User: The target is an antibiotic biosynthesis monooxygenase from Acetobacteraceae.

Target sequence: MAGELTVIAELSIPPENREKFLEMCAYDSKHSNADEPDCHSFDVMTSNEDPNLIVLVEIYRDQAAFDVHLKTPHFQKFAEAVKTLGAKENNVRFFTRTAP

Starting nanobody, numbered sequentially: EVQLVESGGGLVQPGGSLRLSCAASGVTFFFNIMGWFRQAPGKGREFVATHDRGYPGDRTNYADSVKGRFTISRDNAGNSVYLQMNSLRAEDTAVYYCLFIDSPLPDSPDAEKYWGQGTQVTVSS

Backbone model:
């Protein structure tokens, strides 16, 4: 698993849209794990300090695998939800997995 | 709604340099494309350069006619894109338009495209 690409996205969501947005995050996670052979994990987490702060931790074989993810129908549906539900992407960061 | 404001155009001698800026407001999605097209008098809009956000180091693309002379970059916040134009030639004379695509997939039917009003670049003696 060394050399894998980790993508960490932090998002803020208006409170009124939180549950709908979490459903879309779960949808993206489910299809990424099921339909993308080179998506190794896709975890959706909420902050214990701020219920409207959501973190996605995604692990792909490499950059090419992430390129495939960006072209999937489930990513496009998630992207539409970000726009329509007023989610703010505070940052998106990229890491190379060195351990385990 | 995304709004785009271009600046930095002007009159310059052949061989000179200009730097164009485009500031985007209302940006809602991290994985977007910003770039530049140009339109010379009597011609259609021509691709110049794009900067695709969402990759380590981000991905840039250039038309063959500008490679090595033009450099596209984006500020750290990702809401402004710049076009550094060096070694300018008369054929670079055009109105330069900023492009914003609210998607990593420019050809998707759901991709929303926004154009600036344009900034004039004139290269003449």
């Amino acid at each position: 698993m060394a050399g894998e690409l980790t993508v960490i996205a932090e998002l803020s969501i208006p409170p009124e849209n939180r549950e709908k947005f979490l459903e879309m995050c779960a949808y993206d996670s489910k299809h990424s794990n099921a339909d993308e052979p080179d998506c190794h994990s896709f975890d959706v987490m909420t902050s214990n300090e701020d219920p409207n702060l959501i973190v996605l931790v995604e692990i792909y074989r490499d950059q090419a695998a992430f390129d495939v993810h960006l072209k999937t129908p489930h990513f496009q549906k998630f992207a539409e939800a970000v726009k329509t539900l007023g989610a703010k992407e505070n940052n998106v960061r990229f890491f190379t997995r060195t351990a385990p | 709604e995304v709004q785009l404001v271009e600046s930095g155009g002007g009159l310059v001698q052949p061989g000179g340099s200009l730097r164009l800026s485009c500031a985007a407001s209302g940006v809602t999605f991290f994985f977007n494309i910003m770039g530049w097209f140009r339109q010379a008098p009597g011609k259609g809009r021509e691709f110049v350069a794009t900067h695709d956000r969402g990759y380590p180091g981000d991905r840039t693309n250039y038309a063959d006619s500008v490679k090595g002379r033009f450099t596209i970059s984006r500020d750290n916040a990702g809401n402004s894109v710049y076009l550094q134009m060096n070694s300018l030639r008369a054929e670079d004379t055009a109105v330069y338009y900023c492009l914003f695509i609210d998607s990593p997939l420019p050809d998707s039917p759901d991709a929303e495209k926004y154009w600036g009003q344009g900034t004039q670049v004139t290269v003449s003696s």

Every structure and binding outcome here is a computed prediction, not a measurement.

What does the nanobody mutation D102I do? Asp102, in CDR3, has a salt bridge and a backbone hydrogen bond with the target's Lys83.

Advisor: Predicted affinity decreases sharply. The mutant has no reliable pose, perhaps because isoleucine cannot pair with the lysine's charge. The starting design remains the incumbent.

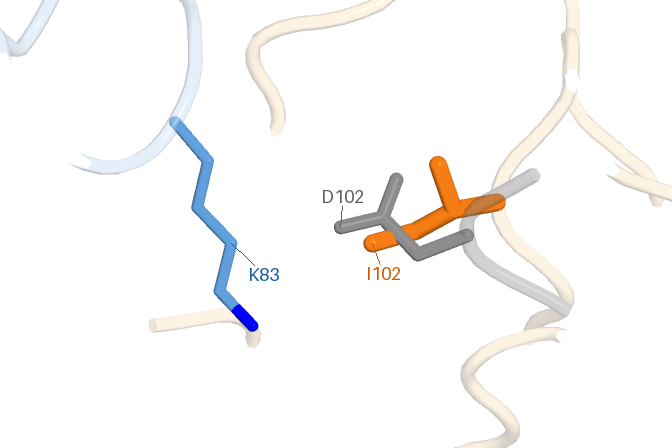
D102I beside target Lys83, with the old side chain gray, the new one orange and target residues blue. Here and below, any dashes link polar atoms that lie close in one sampled model; the description keeps to bonds found in a majority of the models.

User: What about G54M + P56S + P104F? In CDR2, Gly54 grazes the target's Phe66 and Phe94, and Pro56 rests on Phe94. CDR3's Pro104 sits against target Leu70 and Phe75.

Advisor: This is expected to hurt, and the model cannot place the mutant confidently. Replacing a glycine and two prolines may reshape both loops, but no single mutation can be blamed.

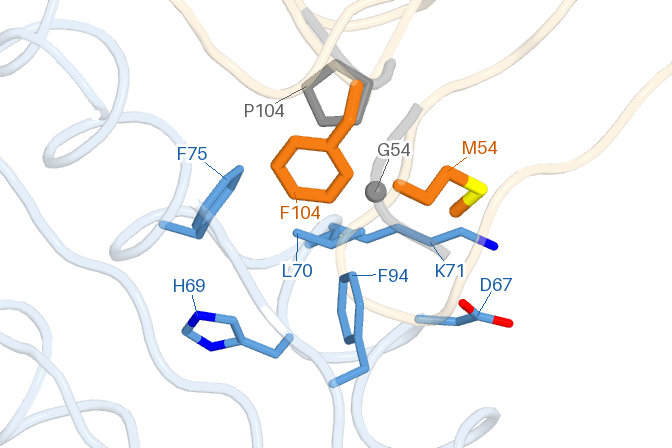
P104F and G54M, overlaid on the earlier pose, near target Leu70, Phe75 and Phe94.

User: And F29E? Phe29, in CDR1, nestles among the target's Phe75, Ala79, Val82, Lys83 and Glu89.

Advisor: It is predicted to destabilize the complex, leaving the pose uncertain. A carboxylate probably suits this largely nonpolar patch poorly, and target Glu89 may repel it.

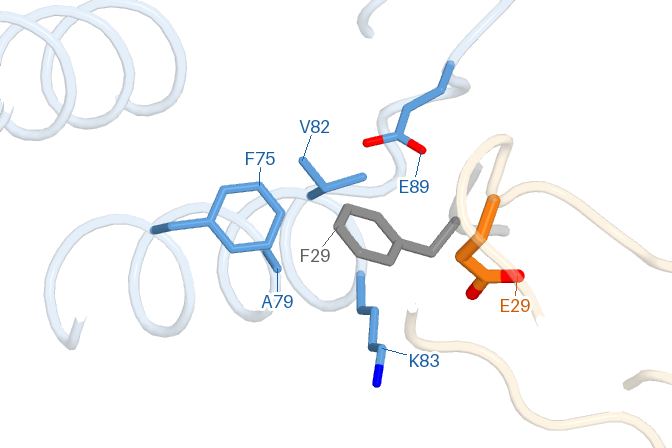
F29E among target Phe75, Ala79, Val82, Lys83 and Glu89.

User: How does F30Y + D102K fare? CDR1's Phe30 lies against target Glu89 and Val92, with a backbone hydrogen bond to Glu89. Asp102 pairs with target Lys83.

Advisor: Predicted affinity decreases steeply, and no dependable pose emerges. Lys102 would face a like charge, a plausible cause, though the tyrosine's part is unknown.

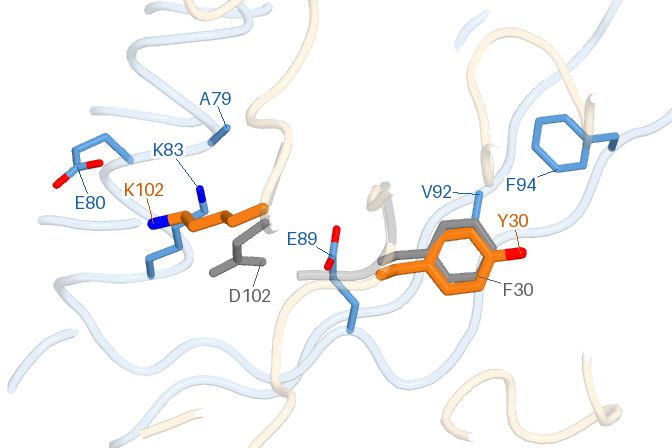
F30Y and D102K, overlaid on the earlier pose, near target Lys83, Glu89 and Val92.

User: What of Y55W + D102N + S108L? CDR2's Tyr55 touches target Leu70, Asp102 binds target Lys83, and CDR3's Ser108 has no steady partner.

Advisor: The combination is expected to hurt badly, with no trustworthy placement. Asparagine keeps aspartate's shape without its charge, which may matter, but the two bulkier residues could also contribute.

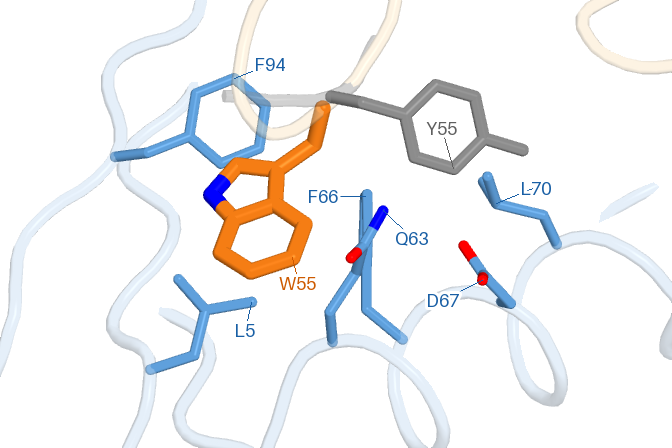
Y55W near target Gln63, Phe66, Leu70 and Phe94.

User: And L105Y + S108R? Leu105, in CDR3, leans on target Lys71 and Gln76, while Ser108 makes no lasting contact.

Advisor: Predicted affinity decreases. Both side chains grow and might crowd the target's helix, but without a settled pose that is a guess.

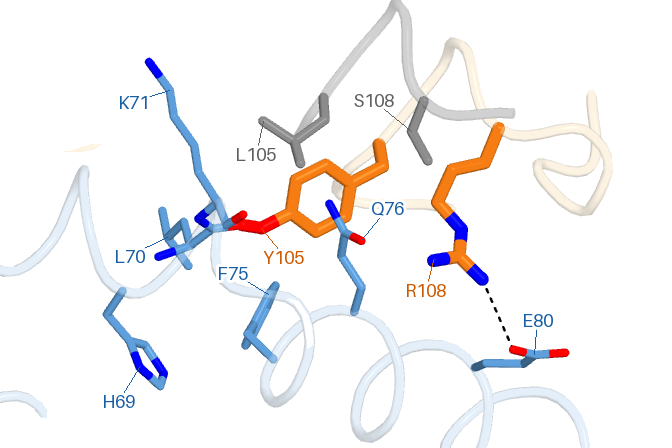
L105Y and S108R near target Lys71, Gln76 and Glu80.

User: What about F29Y + R59H + L105Y? Phe29 fills the patch around target Ala79 and Val82, CDR2's Arg59 brushes target Asp67, and Leu105 meets target Lys71 and Gln76.

Advisor: Predicted affinity is about unchanged, so the incumbent stays. The pose shifts. Tyr29 hydrogen-bonds to the backbone of target Ala79, Tyr105 contacts target Leu70 and Phe75 and hydrogen-bonds to Gln76, and His59 has no steady partner. The nanobody's Thr28 pairs backbones with target Glu89, but its Phe31, Tyr55 and Pro56 lose packing. Gains and losses seem to cancel.

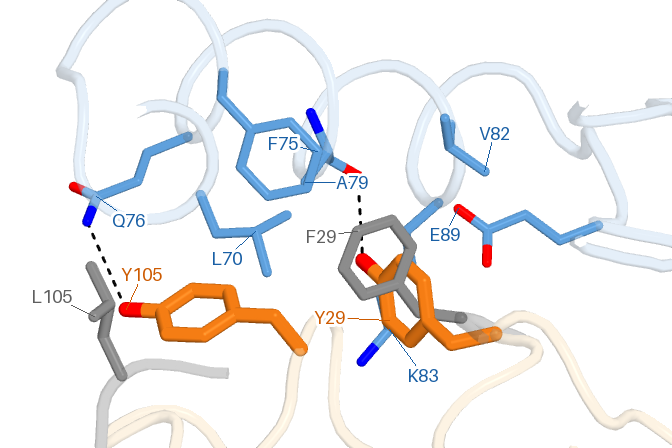
F29Y and L105Y near target Leu70, Gln76, Ala79 and Val82.

User: How about D102S + S108N? Asp102 has its salt bridge to target Lys83, and Ser108 is unengaged.

Advisor: The pair is predicted to destabilize the complex, and its docking is unclear. Serine is polar but uncharged, so the missing salt bridge is again a suspect.

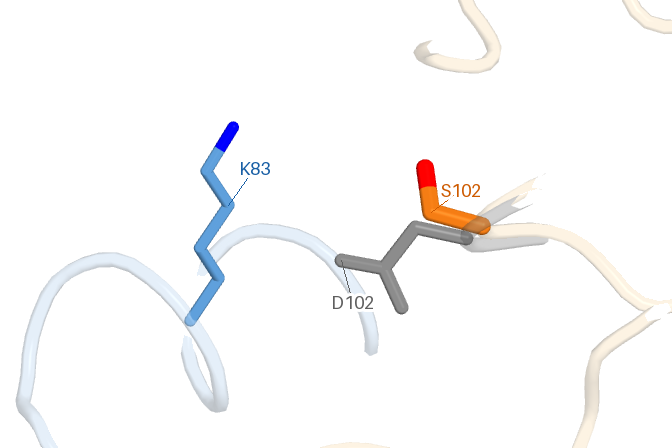
D102S beside target Lys83.

User: And P56D + S103G? Pro56 rests on target Phe94, and CDR3's Ser103 holds no regular contact.

Advisor: A large decrease in affinity is predicted, with no convincing pose. Aspartate may be a poor neighbor for the aromatic ring, or glycine may loosen CDR3.

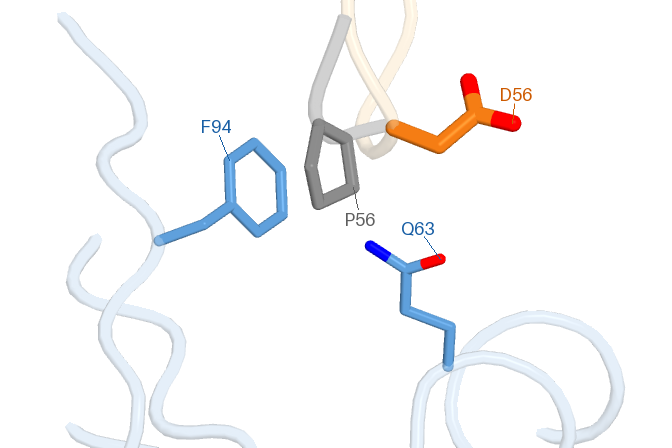
P56D near target Gln63 and Phe94.

User: What does F29Y + F30I + D102N do? Phe29 touches the target around Ala79 and Val82, Phe30 at Glu89 and Val92, and Asp102 at Lys83.

Advisor: It is expected to hurt greatly, and the binding mode is unresolved. Tyr29 is tolerated in another combination, so suspicion leans toward losing the Phe30 ring or the Asp102 charge.

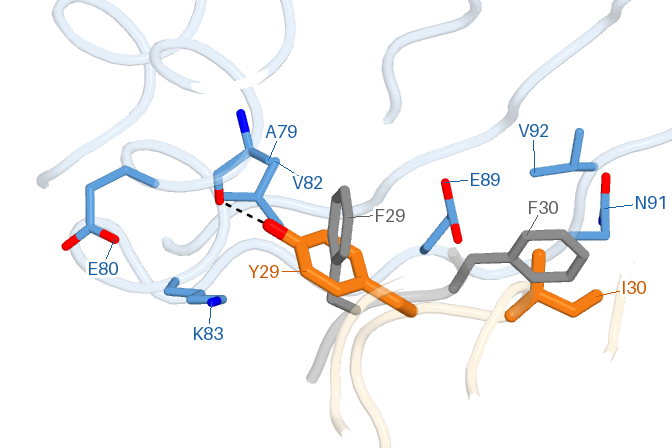
F29Y and F30I near target Ala79, Val82, Glu89 and Val92.

User: What about F31L + R59K + L105A? CDR1's Phe31 contacts target Phe66, Leu70, Phe75 and Val92. Arg59 skims target Asp67, and Leu105 lies on target Lys71 and Gln76.

Advisor: Predicted affinity increases, and this mutant becomes the incumbent. Leu31 fits against target Phe66, Val92 and Phe94 and makes a backbone hydrogen bond to Glu89. Lys59 has no stable contact, and Ala105 only grazes target Leu70 and Phe75.

The nanobody's Val27 and Thr28 gain backbone hydrogen bonds to target Lys88 and Glu89, and Phe30 reaches target Asn91, although Phe29, Tyr55 and Pro56 each give up a contact. Smaller side chains may let CDR1 settle along the target's strand, but the credit cannot be divided.

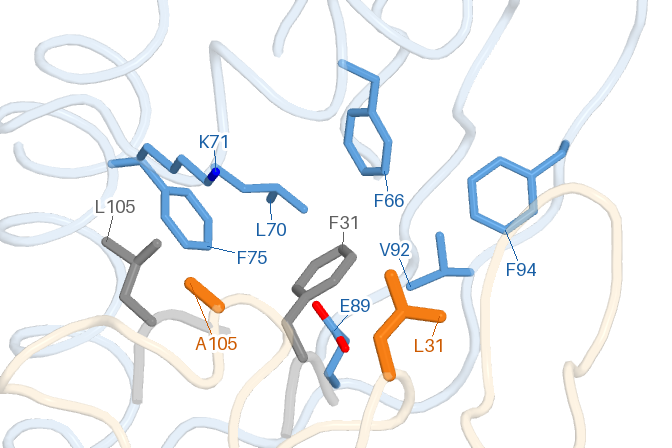
F31L and L105A near target Phe66, Leu70, Phe75, Val92 and Phe94.

User: From that incumbent, what does F30L + L31R do? Phe30 covers target Glu89, Asn91 and Val92, and Leu31 meets target Phe66, Val92 and Phe94. Both have backbone hydrogen bonds to Glu89.

Advisor: It is predicted to destabilize the complex severely. Leu30 loses target Val92. Arg31 keeps the same packing partners but loses the bond to Glu89, and nanobody Val27 lets go of target Lys88. A charge in this hydrophobic patch, a smaller residue at 30, or both probably disturb the strand pairing.

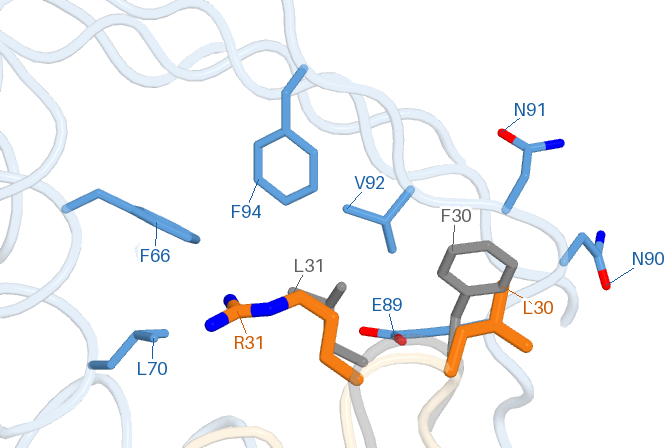
F30L and L31R near target Phe66, Glu89, Val92 and Phe94.

User: And Y55F + K59R? Tyr55 now lies against target Leu5, Gln63 and Phe94, with a backbone hydrogen bond to Gln63. Lys59 has no steady partner.

Advisor: This is expected to help, and both mutations are carried forward. Phe55 moves onto target Phe66 and Leu70, the restored Arg59 forms a salt bridge with target Asp67, and Pro56 regains target Phe94. Either the better-placed ring or the charge pair could account for the gain.

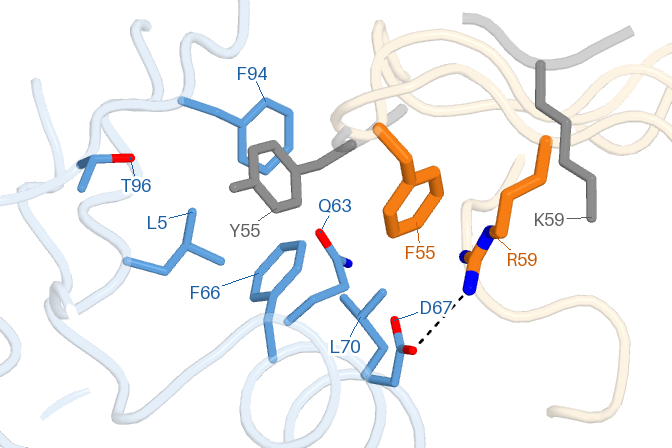
Y55F and K59R near target Gln63, Phe66, Asp67 and Leu70.

User: What happens with F55G? Phe55 sits against target Phe66 and Leu70.

Advisor: The mutation is predicted to stabilize the complex, giving a new incumbent. Gly55 only brushes target Gln63 and Phe94, but neighboring Gly54 gains a backbone hydrogen bond to Gln63. The ring is evidently dispensable, and glycine's flexibility may let the loop approach more favorably.

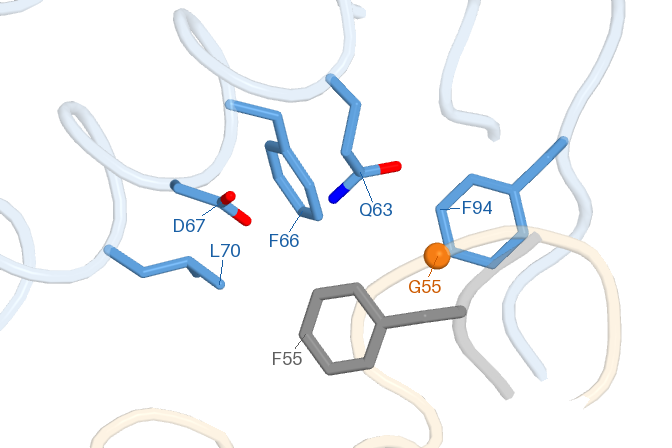
F55G near target Gln63, Phe66, Leu70 and Phe94.

User: What about F29Y + P56Y? Phe29 touches target Ala79, Val82 and Lys83, and Pro56 touches target Phe94.

Advisor: Predicted affinity decreases substantially, so the incumbent stands. Tyr29 hydrogen-bonds to the backbone of target Ala79 but leaves Lys83, while Tyr56 spreads over target Leu5, Gln63 and Phe94. The nanobody's Asp102 loses its backbone bond to Lys83. Weaker anchoring there may outweigh the added packing, though neither mutation is isolated.

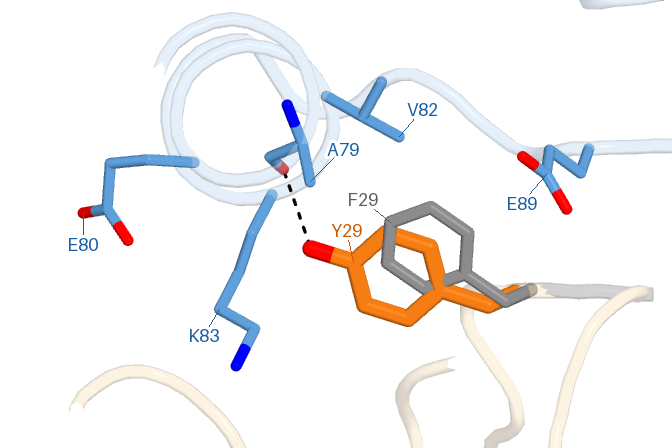
F29Y near target Ala79, Val82 and Lys83.

User: And P56Q, replacing the proline that rests on target Phe94?

Advisor: Predicted affinity stays about level, and the incumbent is kept. Gln56 still contacts Phe94 and adds a backbone hydrogen bond to target Gln63, so proline seems not to be essential here.

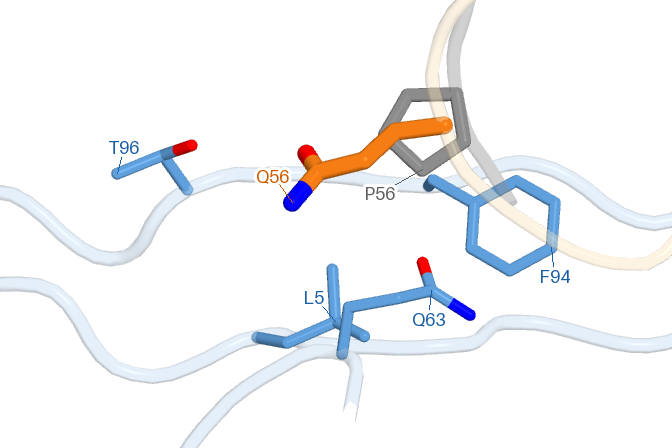
P56Q near target Gln63 and Phe94.

User: Which design is best overall?

Advisor: It is the incumbent from F55G, which differs from the start by F31L + Y55G + L105A. Its predicted affinity is far higher than the starting design's, though the modeled interface is only moderately confident.

Final sequence: EVQLVESGGGLVQPGGSLRLSCAASGVTFFLNIMGWFRQAPGKGREFVATHDRGGPGDRTNYADSVKGRFTISRDNAGNSVYLQMNSLRAEDTAVYYCLFIDSPAPDSPDAEKYWGQGTQVTVSS

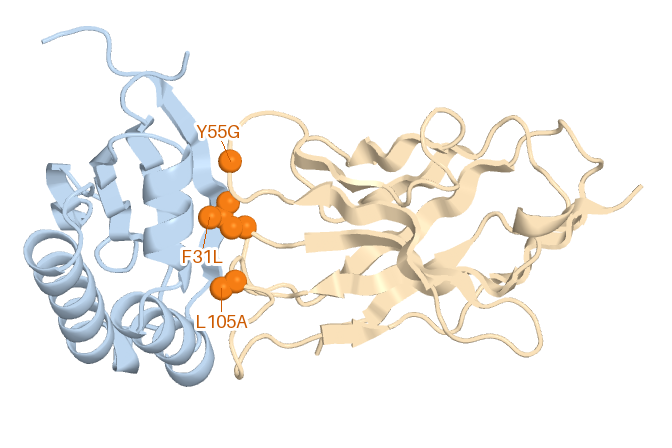
The final complex, target pale blue and nanobody pale orange, with side chains that differ from the start as orange spheres.

User: What does this target want from a binder?

Advisor: The predictions favor a CDR1 that runs along the target's strand, with backbone hydrogen bonds from binder positions 27, 28, 30 and 31 to target Lys88 and Glu89. Its side chains do best as hydrophobes: Phe29 against target Ala79 and Val82, Phe30 over target Asn91 and Val92, and Leu31 against target Phe66, Val92 and Phe94.

In CDR2, they favor glycine at 55, with Gly54 bonding to target Gln63, proline or glutamine at 56 on target Phe94, and Arg59 paired with target Asp67.

In CDR3, the best design has Pro104 on target Leu70 and Phe75, a small residue at 105, and acidic residues around target Lys83. Every mutant replacing Asp102 fares worse, although in the final model Asp102 supplies a backbone bond and the binder's Glu112 makes the salt bridge.

The predictions argue against replacing Asp102, placing glutamate at 29 and, less certainly, putting charge at 31 or 56 or shrinking Phe30. Extra bulk for the sake of more contacts brings no predicted gain in these mutants.